Substitutions in a nanobody against a DUF4440 domain-containing protein

Our target is a DUF4440 domain-containing protein: MTEITDDLPARLLHEEHAGWKAILDGRGGEHYQRSMTRDALMVVEGATLGRDEILARFRATPPWESYELHEPAVIRLGDRAGIVVYRAVARRGDDTANLRMSTTYVYDDGAWHVAAHQQTPA

Our starting nanobody, numbered sequentially and not by an antibody scheme, is: QVQLAESGGGLVQAGGSLRLSCAASGRTESIFYMGWFRQAPGKERDFVAGITIIDSFIYYADSVKGRFTITRDNYKNTLYLQMDSLKPEDTAVYYCKGLKDDEDSDDPIAVWGQGTLVTVSS

Co-folded model of the target and the binder:
């Protein structure tokens, strides 16, 4: 059966939500260990983090308690890659993060993987 | 356990309008995407329009952009496609598609309706 690739925006937004849900459950590290590419990079204010640094931060950080995605958009980069862009509001106790985010996905080896992620203060 | 039922197809003159409906029933709570596809005689099934459930992110095929409008009724689990400025090349069987989570797999499951025929006469 021919899979129709025009579902790509819905699939990538679904993958992004799955990552957030894993974070809320305290399973962010497990999720991204499986889903990141080997050479994945994360760009945050003041730093660029590699795979091991990203995973270490998940082990050291208490999970978020809630999240909201605002203003979602998807940029299609052919049939096997795309970028999810949005503004995240995440809360944990009295802490609130308001960040503009992008996540670059590639389809490889039968699954969608995170190749790059960027967070910028909103 | 999820069923999709399309309605609203028919015969219309070029330049006319039709509104298609897709009612979702059964265990619909895990549906995260609904969309419209169409298949003309002798051709593959092509994407028309889609909407993500959580984010309400809407996207269209280039061939229908500006002429078709997808909407969803939150209370009735019903997807609509308003088709304006219809052309003979829009003649096709229109199918409703949903994507839902699978309890036993990370891969989502596609659910299809039976289709509704739209014929646009010149």

Every structure and binding effect we discuss is computed, not measured.

Step 1. We begin in CDR3 with L99F+K100Y+D102N+D107E. The binder's L99 rests against target D7, its D107 grazes target R11, and its K100 and D102 make no lasting contact. Binding-wise, this variant is predicted to be impaired, so the starting design remains the parent sequence. F99 still meets target D7, Y100 and N102 stay out of contact, and E107 forms a salt bridge with target R11. These contacts don't explain the decline, but notice that a new salt bridge is no guarantee of a better design.

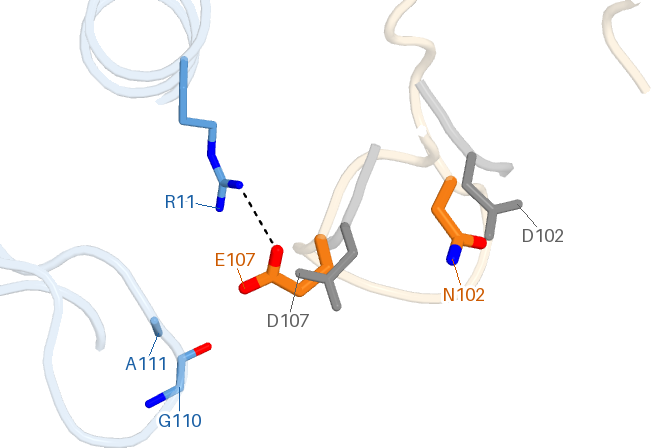
D107E and D102N are shown with target R11, G110 and A111, with old side chains in gray, new ones in orange and target residues in blue. Throughout, dashed lines are the polar contacts of just the one model drawn; the text goes by what most predictions agree on, which may be fewer bonds.

Step 2. Next comes F32K+L99I+D106E+P108A. F32, in CDR1, lies against target H14. In CDR3, L99 meets target D7, while P108 leans on target R11 and D106 only brushes it. Against the target, this form is expected to perform far worse than the parent sequence, and we leave it behind. The binder can no longer be placed reliably. Trading an aromatic ring for lysine, or losing a loop-stiffening proline, could be responsible, but we can't separate the substitutions.

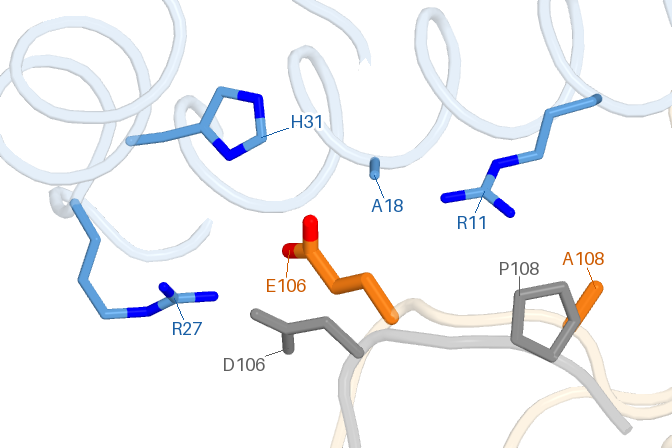
D106E and P108A are overlaid on the parent's pose, with target R11, A18, R27 and H31.

Step 3. Now consider I54P+S56N+F57L+D107E. In CDR2, I54 touches target H17, S56 has no steady partner, and F57 covers target P9, L13, P72 and A73. In CDR3, D107 grazes target R11. The predicted binding outlook is positive, and this variant becomes the parent sequence. L57 keeps target L13, P72 and A73, P54 and N56 hold no steady contact, and E107 only skims target R11 and G110. Elsewhere, binder F32 gains target A10 and binder T52 gains target L13. Perhaps a stiffer loop and a smaller hydrophobic side chain settle better against the target's helix, though the credit belongs to the whole set.

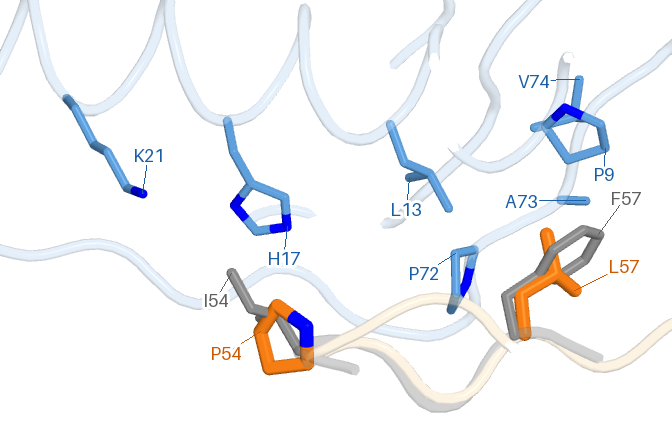
F57L and I54P are shown with target residues including P9, L13, H17, P72 and A73.

Step 4. I109L changes a CDR3 residue that has no regular contact with the target. Once it is made, the modelled interaction is preserved at about the same level, and we keep the existing parent. L109 finds no partner either, so this looks like a mild exchange outside the contact surface.

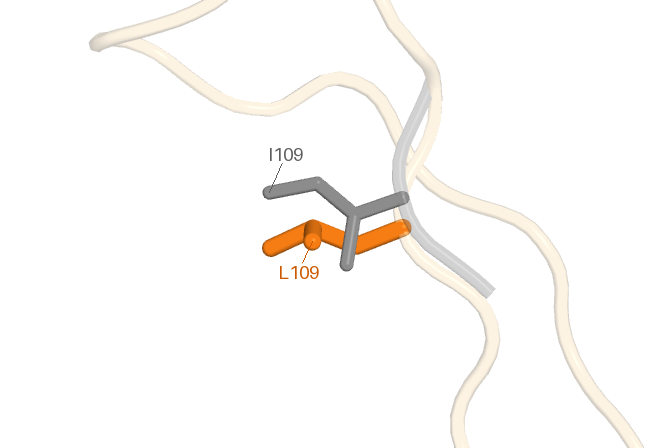
I109L is shown, with no target residue near enough to draw.

Step 5. D55G removes a CDR2 side chain that lies against target H17 and hydrogen-bonds to it. The change is predicted to hurt binding, so D55 stays. Glycine loses both interactions, and binder F32 lets go of target A10, although binder L57 picks up target P9. A carboxylate is a good hydrogen-bond acceptor for histidine, and losing that pairing is the likely cost.

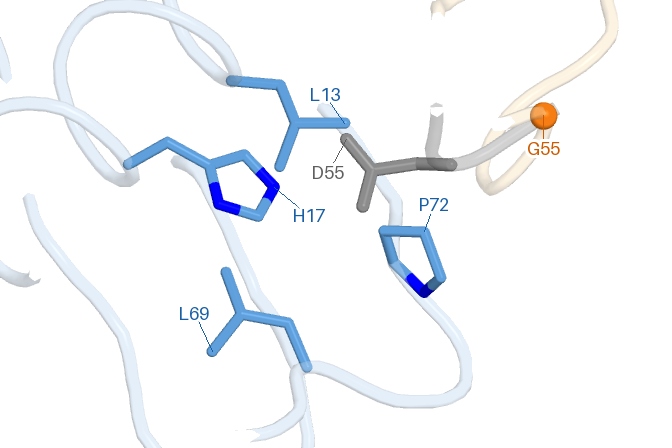
D55G is shown with target L13, H17, L69 and P72.

Step 6. With T52G, we look at a CDR2 threonine nestled against target A10 and L13. In computed binding, the variant is essentially unchanged, and the parent keeps T52. Glycine retains only a faint touch on target A10. Either the threonine's packing contributes little, or something compensates for its loss.

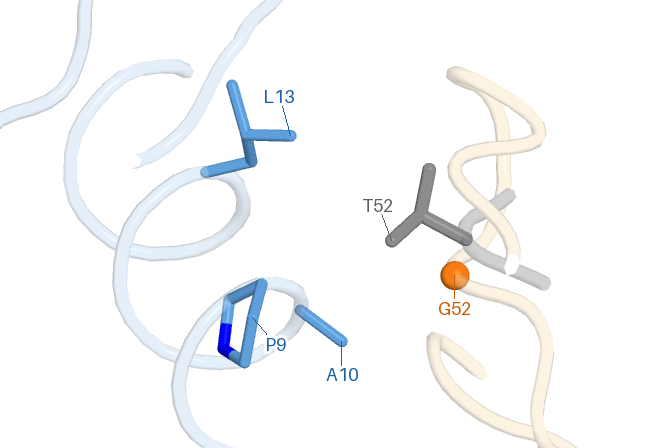
T52G is shown with target P9, A10 and L13.

Step 7. F32P+D55W+L99M+D106T spans all three CDRs. Binder F32 contacts target A10 and H14, D55 hydrogen-bonds to target H17, L99 lies against target D7 and R11, and D106 has no stable contact. This form is predicted to perform far worse against the target than the parent sequence, and it is dropped. No dependable binding geometry emerges. Proline may distort CDR1, and tryptophan puts a bulky ring where a hydrogen-bond acceptor was, but neither is tested alone.

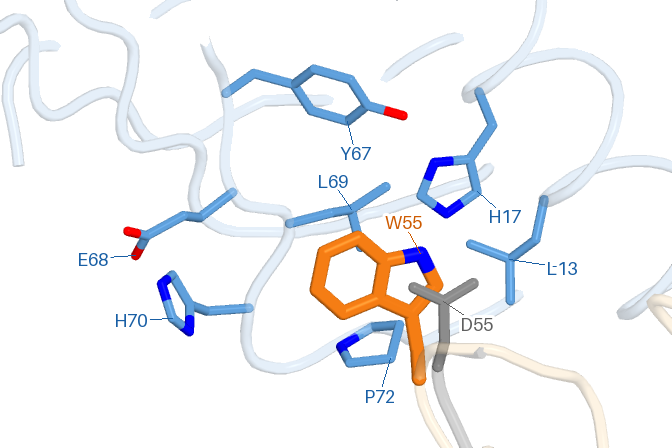
D55W is superimposed on the parent's pose, with target residues including L13, H17, L69 and P72.

Step 8. Y59H replaces a CDR2 tyrosine that rests on target P9. The computed outlook for binding is positive, so H59 joins the parent sequence. The histidine itself only brushes target R76. Look at the other binder residues, though: Y33 now hydrogen-bonds to both the backbone and the side chain of target D6, and T52 reaches target P9. The benefit seems indirect, with the smaller ring perhaps letting its neighbors seat more closely.

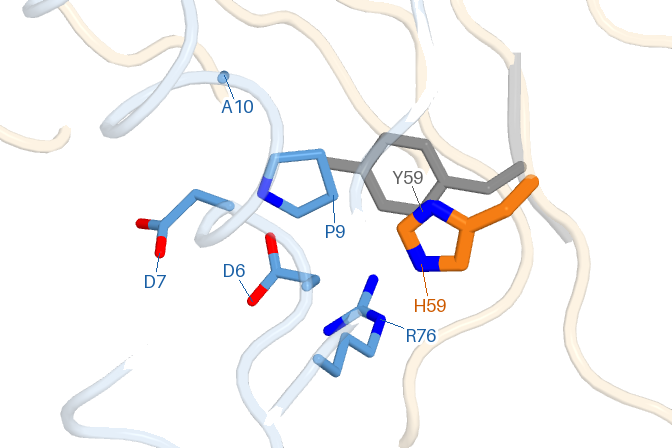
Y59H is shown with target D6, D7, P9, A10 and R76.

Step 9. Y33H makes the same exchange in CDR1, where the tyrosine hydrogen-bonds to target D6 and sits against target D6, D7 and A10. Once it is made, the predicted interaction is severely undermined, and we retain Y33. Histidine still touches target D7 and A10 but loses D6. Binder K97 also loses a salt bridge to that aspartate, while T52 and L57 part from target P9 and L13, respectively. Histidine is probably too short to stand in for the tyrosine hydroxyl.

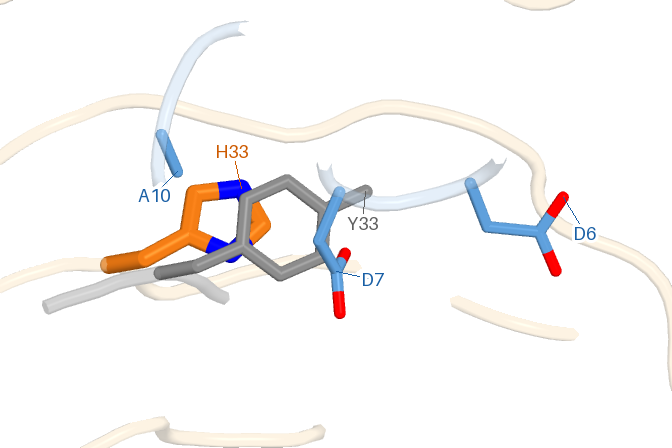
Y33H is shown with target D6, D7 and A10.

Step 10. D101L alters the CDR3 aspartate that hydrogen-bonds to target H14. The change is expected to hurt binding badly, and it is not kept. Leucine lies against target R11 and H14, and binder D106 gains a backbone hydrogen bond with R11. But the bond to target H14 is gone, as is binder Y33's bond to the backbone of target D6. Binder F37 and L57 also slip off target D6 and A73, respectively. Apparently, hydrophobic contact cannot replace this polar pairing.

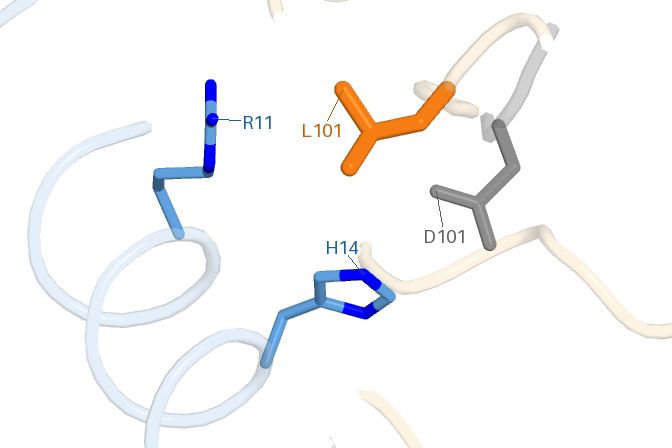
D101L is shown with target R11 and H14.

Step 11. Take P54Y+L99D+D101E+P108I. Binder P54 and P108 lightly touch target H17 and R11, respectively, L99 contacts target D7 and R11, and D101 bonds to target H14. Binding-wise, the variant is modelled as impaired, so the parent stands. The binder shifts position: Y54 and D99 hold no contact, E101 touches target H14 without a hydrogen bond, and I108 meets target R11 and H14. Among other rearrangements, binder Y33 switches its hydrogen bonding from target D6 to D7. The lost bond to H14 may matter, as may repulsion between binder D99 and target D7, but the effects are entangled.

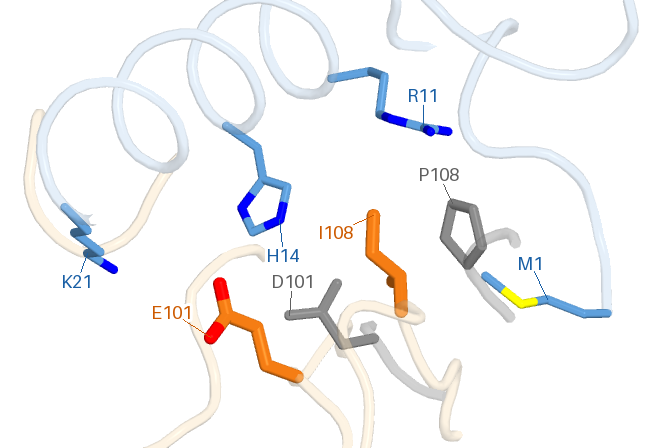
P108I and D101E are shown with target M1, R11, H14 and K21.

Step 12. T52L returns us to the CDR2 threonine, which now contacts target P9, A10 and L13. Against the target, this form is computed to perform far worse than the parent sequence, so T52 remains. We get no trustworthy placement from which to read contacts. Since glycine is tolerated here in an earlier parent, the likeliest reading is a size limit, with leucine too large to fit against the helix.

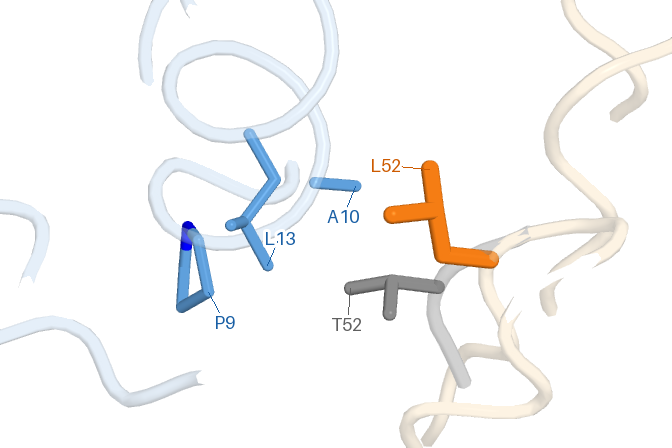
T52L is shown with target P9, A10 and L13.

Step 13. D101S revisits the binder's hydrogen-bond partner for target H14, this time with a small polar residue. The predicted binding outlook is strongly negative, and D101 stays. Serine hardly reaches target H14, and target D6 loses both its hydrogen bonds from binder Y33 and its contact with binder F37. Leucine, glutamate and serine all miss the bond to the histidine, which suggests that it takes both aspartate's carboxylate and its length.

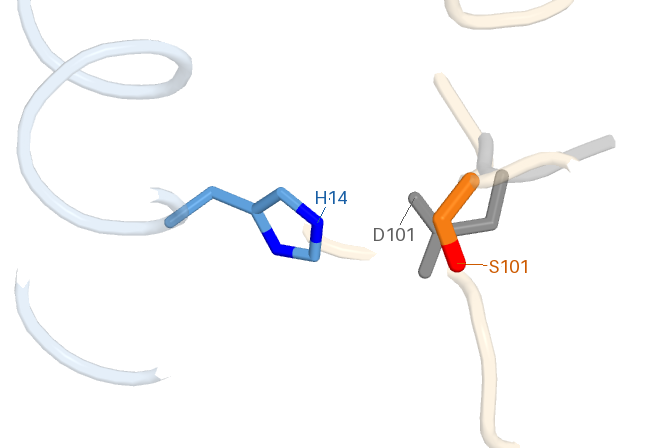
D101S is shown with target H14.

Step 14. P54A swaps a CDR2 proline that only skims target H17. Once it is made, the modelled interaction is greatly weakened, and we keep the proline. Alanine skims the same histidine, but binder Y33 trades its hydrogen bonds with target D6 for bonding to D7, and binder F32 leaves target A10. Proline restricts the backbone, so it probably serves by holding a loop shape that positions the rest of the interface.

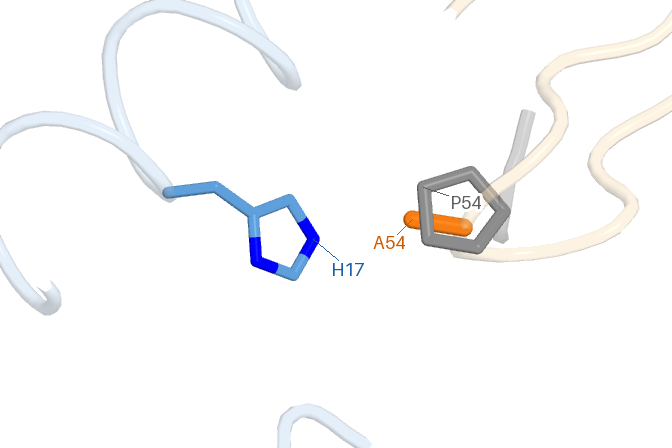
P54A is shown with target H17.

Step 15. A110E changes a CDR3 alanine that has no steady contact with the target. The change is predicted to help binding, and we carry it forward. The new glutamate sits close to target D7, where we would ordinarily expect the like charges to repel. The contacts do not explain this gain.

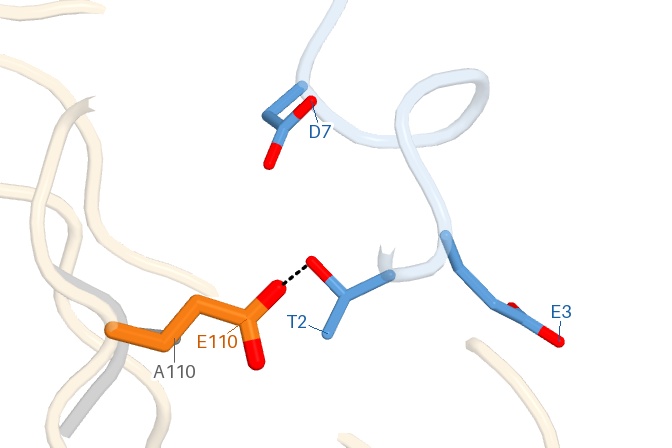
A110E is shown with target T2, E3 and D7.

Our best design therefore carries I54P+S56N+F57L+Y59H+D107E+A110E: QVQLAESGGGLVQAGGSLRLSCAASGRTESIFYMGWFRQAPGKERDFVAGITIPDNLIHYADSVKGRFTITRDNYKNTLYLQMDSLKPEDTAVYYCKGLKDDEDSDEPIEVWGQGTLVTVSS

It is predicted to bind far better than the starting nanobody, and its interface is modelled with confidence.

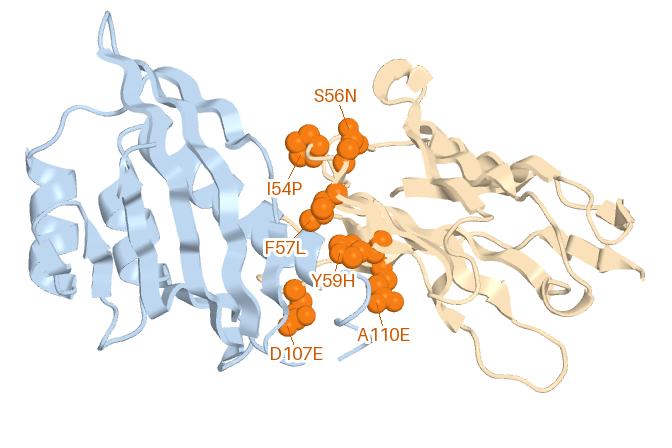
The whole final complex is shown with the target in pale blue, the binder in pale orange and side chains that differ from the start as orange spheres.

So what does this target want from a binder? The predictions favor well-placed polar partners: tyrosine at binder position 33 for target D6, aspartate at 101 for target H14, and aspartate at 55 for target H17. Single substitutions support each of these. In the final model, binder K97 adds salt bridges to target D6 and D7, while F32, L57 and L99 supply hydrophobic packing around target H14, L13 and R11, respectively, though none of these is tested alone.

The predictions also favor a compact, constrained CDR2, with a small residue at 52, proline at 54 and histidine over tyrosine at 59. Glutamate at 110 is preferred to alanine, for reasons we can't see. They argue against bulk at 52, against trading the histidine-binding aspartates for smaller or greasier residues, and against substitutions that pull binder Y33 away from target D6.